Biochemist: The target is an ImmA/IrrE family metallo-endopeptidase from Alphaproteobacteria.

Target sequence: MVSEIENAPDFSRKRQRLAALVAEFGYDVSKVILSLQKKTFNYLGQSFTSEGQSFPDGRIEIYYDPQMSDARLGCCLAHELQHVRYFVVRDAYRAEPSDGPLHRRFAKYVPELLAAQRGVSIYSNEHWDAWKSDAPPRLFSLELEEGESEPINETIAEVAKALYNWGPDVRINALWKEMHDAINEEHAALRSA

Starting minibinder: MSIRRKARKRLTLVRKLLRELSDREQARAQRPPLPGDEVRAELHAEERAELEKAERHLEAILA

Co-folded model of the target and the binder:
Amino acid sequence: MVSEIENAPDFSRKRQRLAALVAEFGYDVSKVILSLQKKTFNYLGQSFTSEGQSFPDGRIEIYYDPQMSDARLGCCLAHELQHVRYFVVRDAYRAEPSDGPLHRRFAKYVPELLAAQRGVSIYSNEHWDAWKSDAPPRLFSLELEEGESEPINETIAEVAKALYNWGPDVRINALWKEMHDAINEEHAALRSA
Amino acid sequence: MSIRRKARKRLTLVRKLLRELSDREQARAQRPPLPGDEVRAELHAEERAELEKAERHLEAILA
Repeated sequence: MVSEIENAPDFSRKRQRLAALVAEFGYDVSKVILSLQKKTFNYLGQSFTSEGQSFPDGRIEIYYDPQMSDARLGCCLAHELQHVRYFVVRDAYRAEPSDGPLHRRFAKYVPELLAAQRGVSIYSNEHWDAWKSDAPPRLFSLELEEGESEPINETIAEVAKALYNWGPDVRINALWKEMHDAINEEHAALRSA
Repeated sequence: MSIRRKARKRLTLVRKLLRELSDREQARAQRPPLPGDEVRAELHAEERAELEKAERHLEAILA
């Protein structure tokens, strides 16, 4: 027998709601699961439970929380799906020549400019503050050298969350919004090829 | 004073975000209702609660 939580009406309802949300975002329902795992992180000495995780292969895990609203599920999914789009565009960017079309399109998003305008959310700003390298983070880098925060990726994911959360009322930094939209356009183009 | 300086900078950011949230809530209240506004109000209340929790935590660090 699967766990009693997995059979509970609330878990089953949220799993079904999450699947519907995934379909509304136009993503592969089979790539997204509602997970019973719990993962914590620290923020200024305070512990938080993670809401989800994305993987470079396109899998997404949203961590089940009986107190999470259905609207919050959508926010979590928007954030995690943006990580996936970032990974896809990053991989294409890194696979093309250094003078390729993605390099030309994204050339203007230089690290110093991005760092100067980083205040999109508390969560993303923590990743900027945790960045320990003397060189600023670079767009589309493979920065997962154990323990490194990836501030650009997290900031872009927080843009997607804010757009979902606020809808027509959103006020978002124009540079970050532009880059978010560019990533989504290129992701769509790569998917249709 | 790395911890206290970080806390002051984040408290400034949290308070900025709370002001912006309030401005957006006021703007929504003044515009004609749209489909989905009930869901947005729920999300905004959750975001406000998170920011207020962060504000209290940071204020405690700086006390």

Structural biologist: Every structure and binding effect here is computed rather than measured.

Biochemist: How would you tag the R40Y/E47H mutant: better, worse or tied?

Structural biologist: Far worse, by prediction. In the starting binder's second helix, R40 rests on target P168, and E47 hydrogen-bonds to target N165 and W166. Losing those bonds may hurt, but the mutant has no reliable placement, and neither swap can be singled out.

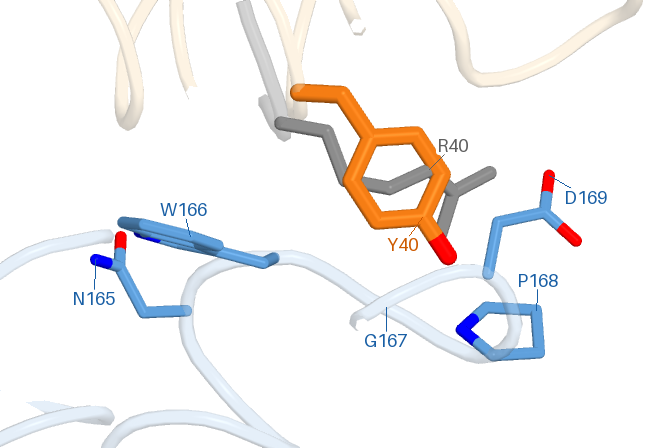
R40Y near target N165 to D169, with the old side chain gray, the new one orange and target residues blue. Throughout, dashed lines are the polar contacts of just the one model drawn; the discussion ignores those that don't recur across predictions.

Biochemist: Does R10S/L34F/L43F improve recognition of the target?

Structural biologist: No, predicted recognition worsens sharply, with no dependable pose. In the first helix, R10 lies against target Y43 and L44 and forms a salt bridge with E126; serine lacks both the reach and the charge. Binder loop residue L34 touches target P168, while binder L43 nestles against target A71, C75 and N165, where phenylalanine might be too bulky.

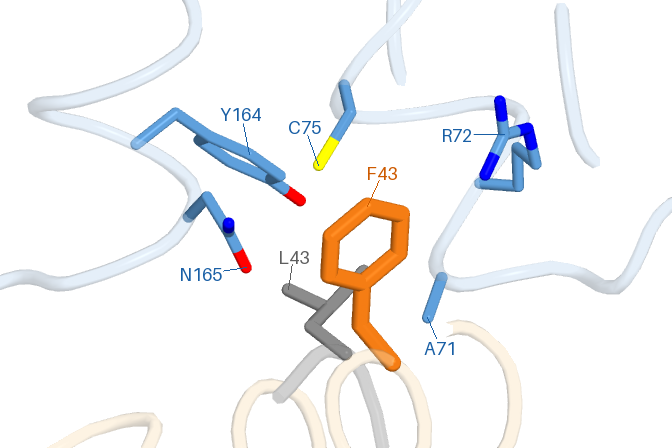
L43F beside target A71, C75 and N165.

Biochemist: Would L17A/A27R/R40Y disrupt binding?

Structural biologist: No, it enhances predicted binding and becomes the incumbent. Y40 spreads across target N165, W166, G167 and P168, where arginine met only the proline. R27 reaches from the first helix to hydrogen-bond with the target's D169 backbone and lie against R171, despite their like charges. A17 gives up leucine's contact with target S121 and just grazes I122. Elsewhere, binder L13 replaces V14 and L51 against target I122, and binder I61 meets target L44. The broader coverage of the target loop plausibly helps, though the swaps share the credit.

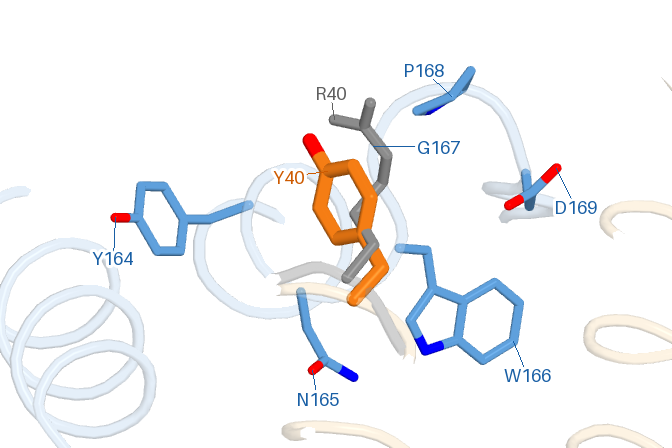
R40Y alongside target N165, W166, G167 and P168.

Biochemist: I'm thinking about K9E/Y40E/H44D on that incumbent. Worth it?

Structural biologist: Probably not; predicted binding falls steeply, and no convincing complex emerges. Binder K9 pairs with target D129, so glutamate could turn attraction into repulsion. Y40E removes the ring covering the target loop, and H44D replaces a histidine that hydrogen-bonds to the target's N165 backbone.

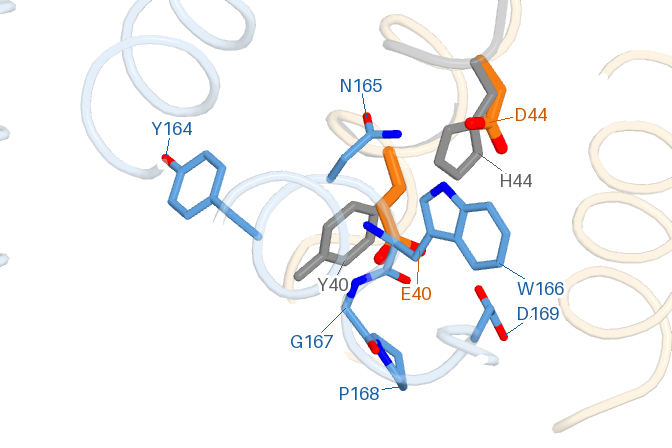
Y40E and H44D overlaid on the incumbent's pose, near target N165 to D169.

Biochemist: After L21A/Q30S, does the binder hold on more or less avidly?

Structural biologist: More avidly, the prediction says, so both swaps are carried forward. Neither first-helix position makes a lasting target contact before or after. Binder E47 loses its hydrogen bond to target N165 and settles against W166, but the contacts don't really explain the gain.

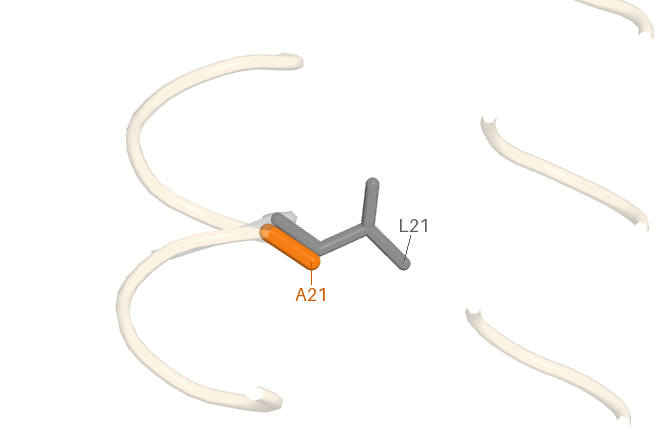
L21A, with no target residue close enough to draw.

Biochemist: Would the R10H/Y40N mutant lose its grip?

Structural biologist: Yes, its predicted grip loosens greatly, leaving no trustworthy pose. Histidine is shorter than arginine and mostly neutral, a poor partner for target E126. Asparagine offers much less surface than tyrosine to target N165 through P168. Either loss could be responsible.

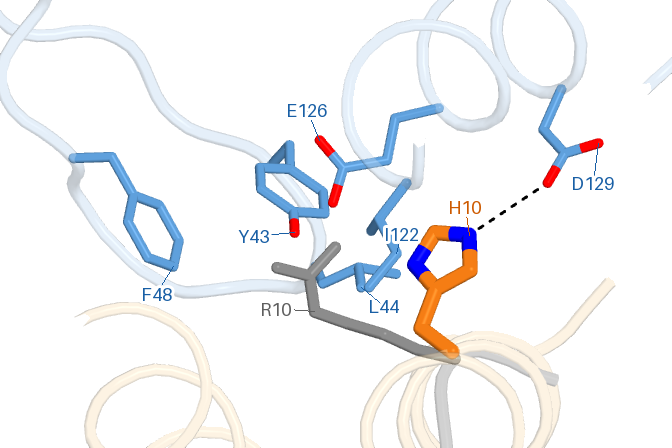
R10H near target Y43, L44 and E126.

Biochemist: Better, worse or tied for K9R/E42I/E47V?

Structural biologist: Much worse, as computed, and its position on the target is uncertain. K9R keeps the charge that pairs with target D129, and binder E42 only brushes target S69 and A71. E47 lies against target W166, which a short, branched valine may struggle to reach. Valine and isoleucine also suit helices less well than glutamate does.

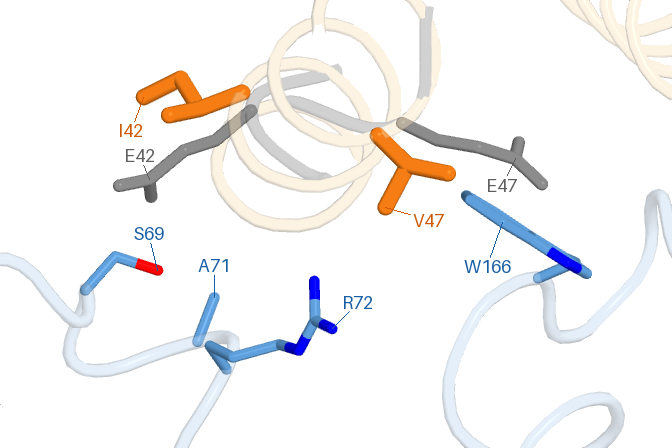
E47V and E42I overlaid on the incumbent's pose, with target S69, A71, R72 and W166.

Biochemist: Does A7V/R27I/L43K give better recognition?

Structural biologist: No, modelled recognition drops heavily, without a credible pose. Binder A7 merely skims target L44. Isoleucine at 27 cannot make arginine's side-chain hydrogen bond to the target's D169 backbone. L43K brings a charge to the largely nonpolar patch at target A71, C75, N165 and W166, close to positive R72, which seems a poor match.

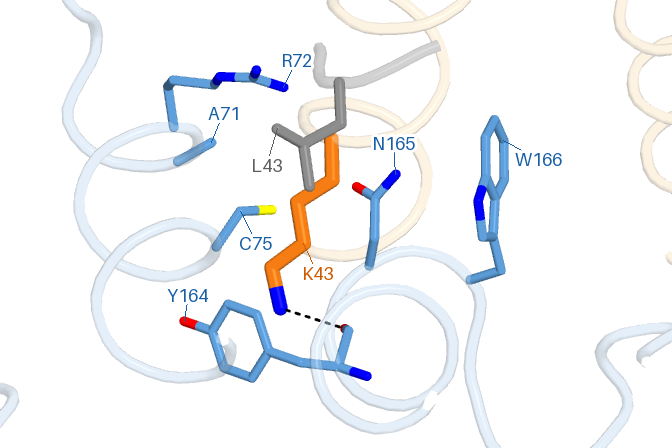
L43K beside target A71, R72, C75 and W166.

Biochemist: Would H44E/E47H disrupt binding?

Structural biologist: No, binding is predicted to improve, making this the incumbent. Binder H44 by now only grazes target W166, whereas E44 lies against it. H47 keeps the contact E47 had with that tryptophan, and an imidazole may suit the indole better. E47H also appeared in the first mutant, with R40Y, so its effect evidently depends on the surrounding sequence.

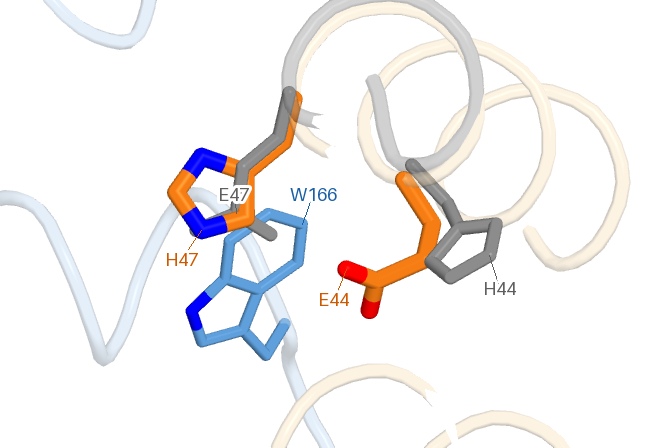
E47H and H44E beside target W166.

Biochemist: Is K6L/H47Y worth making?

Structural biologist: Probably not; a large fall in binding is predicted. Binder K6 rests on target L44 and H47 on target W166, but neither replacement keeps a stable contact. The binder shifts, pulling its L13 off target I122 and N125, and its R28 no longer rests on target D169. Perhaps tyrosine is too large here, though K6L could also be the cause.

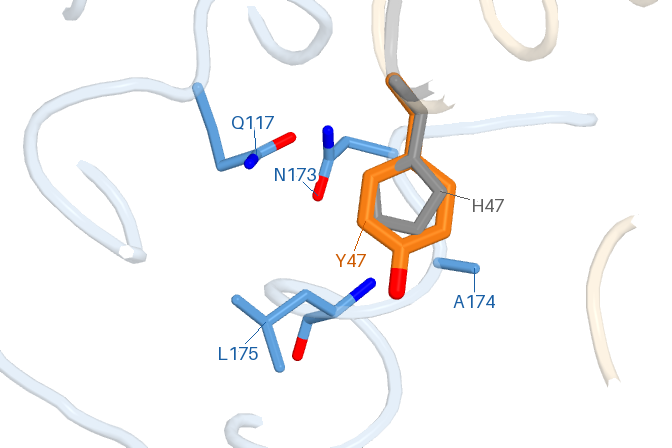
H47Y with the old binder overlaid on the new pose, near target Q117, N173, A174 and L175.

Biochemist: With A7G/R31K/H47D, is binding more or less avid?

Structural biologist: Far less, by prediction, and the binder sits differently. Its D47 leaves target W166 for Q117 and R118, hydrogen-bonding to N173 and the backbone of R118 and G119. In the binder's loop, K31 fails to keep arginine's salt bridge with target D169. G7 loses alanine's faint touch on target L44 and may loosen the helix. The new bonds apparently don't compensate.

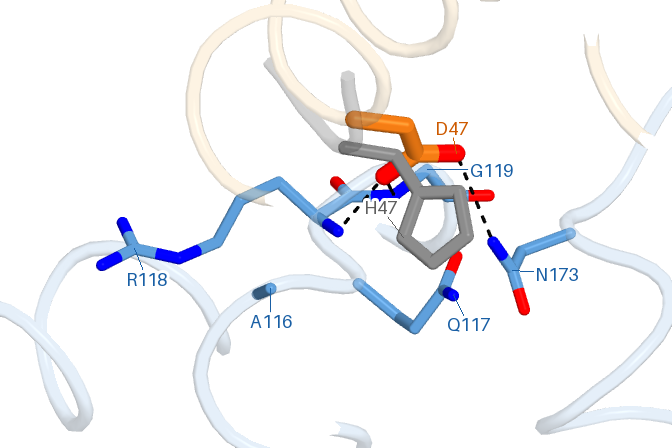
H47D with the old binder overlaid on the new pose, near target Q117, R118, G119 and N173.

Biochemist: Would R10N/E50A loosen the grip?

Structural biologist: Yes, severely in the prediction, with no clear docking position. Both swaps remove a charged partner: binder R10 pairs with target E126, and second-helix E50 with target R72. Asparagine is also probably too short to cover target Y43 and L44.

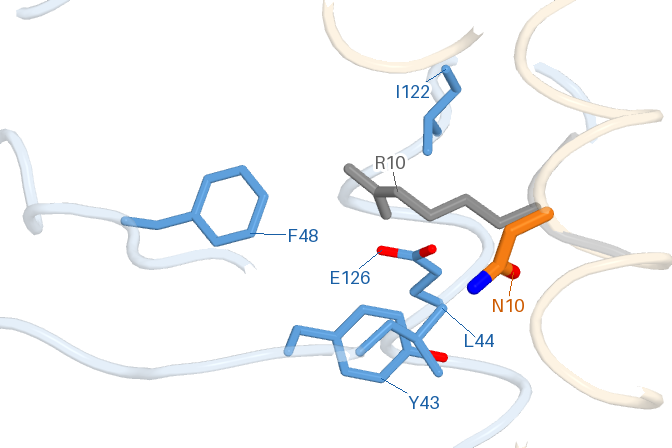
R10N overlaid on the incumbent's pose, near target Y43, L44 and E126.

Biochemist: Which tag does L13D/H57Y get?

Structural biologist: Roughly a tie in predicted binding, so the incumbent stays. Binder D13 keeps leucine's contact with target I122 but loses N125. Late in the second helix, Y57 does what histidine did, hydrogen-bonding to the target's L44 backbone and resting on Q46. Both positions seem tolerant, unless opposing effects cancel.

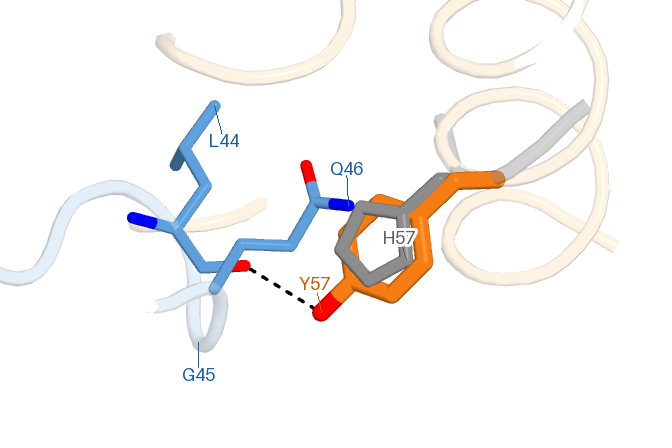
H57Y beside target L44, G45 and Q46.

Biochemist: Does R10H/E44L/H57Y improve recognition?

Structural biologist: No, predicted recognition is far poorer, and no pose is dependable. The binder again loses the arginine that pairs with target E126, while leucine replaces its glutamate against target W166. Since Y57 kept its contacts in the previous mutant, suspicion falls mainly on those other swaps.

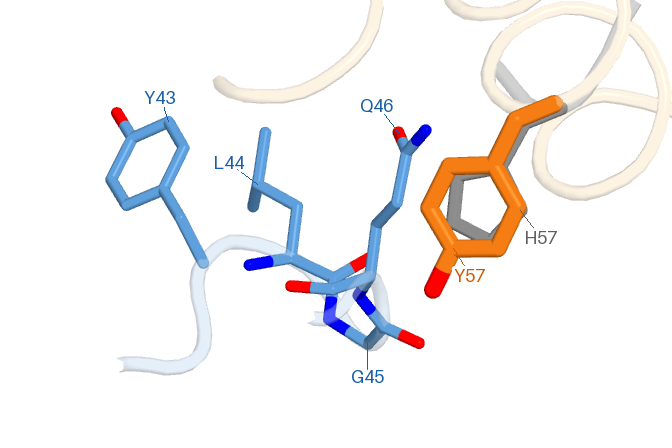
H57Y overlaid on the incumbent's pose, near target Y43 to Q46.

Biochemist: Would E44K/H57Y disrupt binding?

Structural biologist: Yes, predicted binding is badly disrupted, with no reliable placement. Given the earlier tie with H57Y, the charge reversal beside target W166 is the likelier cause. Binder E44 has no salt bridge to the target, though, so the contacts leave the reason open.

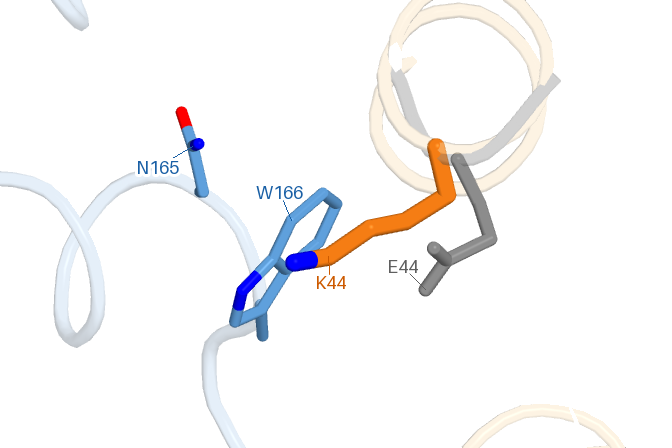
E44K overlaid on the incumbent's pose, near target N165 and W166.

Biochemist: Which design comes out best overall?

Structural biologist: The one carrying L17A/L21A/A27R/Q30S/R40Y/H44E/E47H. It has a confidently modelled interface and far better predicted binding than the start.

Final sequence: MSIRRKARKRLTLVRKALREASDREQRRASRPPLPGDEVYAELEAEHRAELEKAERHLEAILA

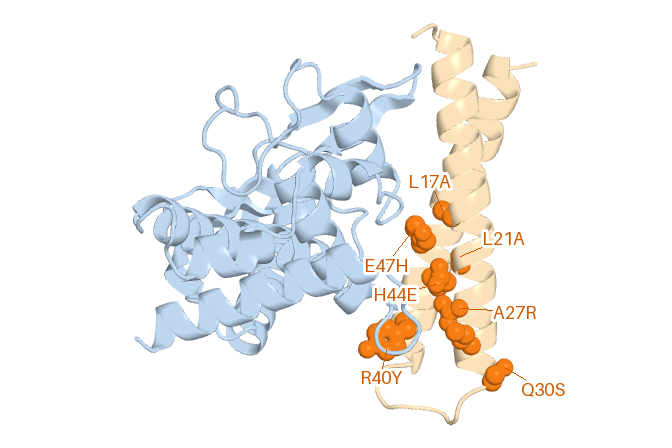
The final complex, with the target pale blue, the binder pale orange and side chains that differ from the start as orange spheres.

Biochemist: So what does this target want from a binder?

Structural biologist: The predictions favor covering target N165 through P168 with an aromatic ring at binder position 40, and flanking target W166 with binder E44 and H47. They favor arginines at binder 27, 28 and 31 around target D169, and leucine at 43 against target A71 and C75. The best design also keeps salt bridges from binder R10 to target E126, K9 to D129 and E50 to R72. Small residues suffice at binder 17, 21 and 30, and 57 appears to accept histidine or tyrosine.

The predictions argue against replacing binder R10, small polar residues at 40, bulk or charge at 43, aspartate, leucine or lysine at 44, and valine, tyrosine or aspartate at 47. Those swaps always came with others, so each warning is an inference.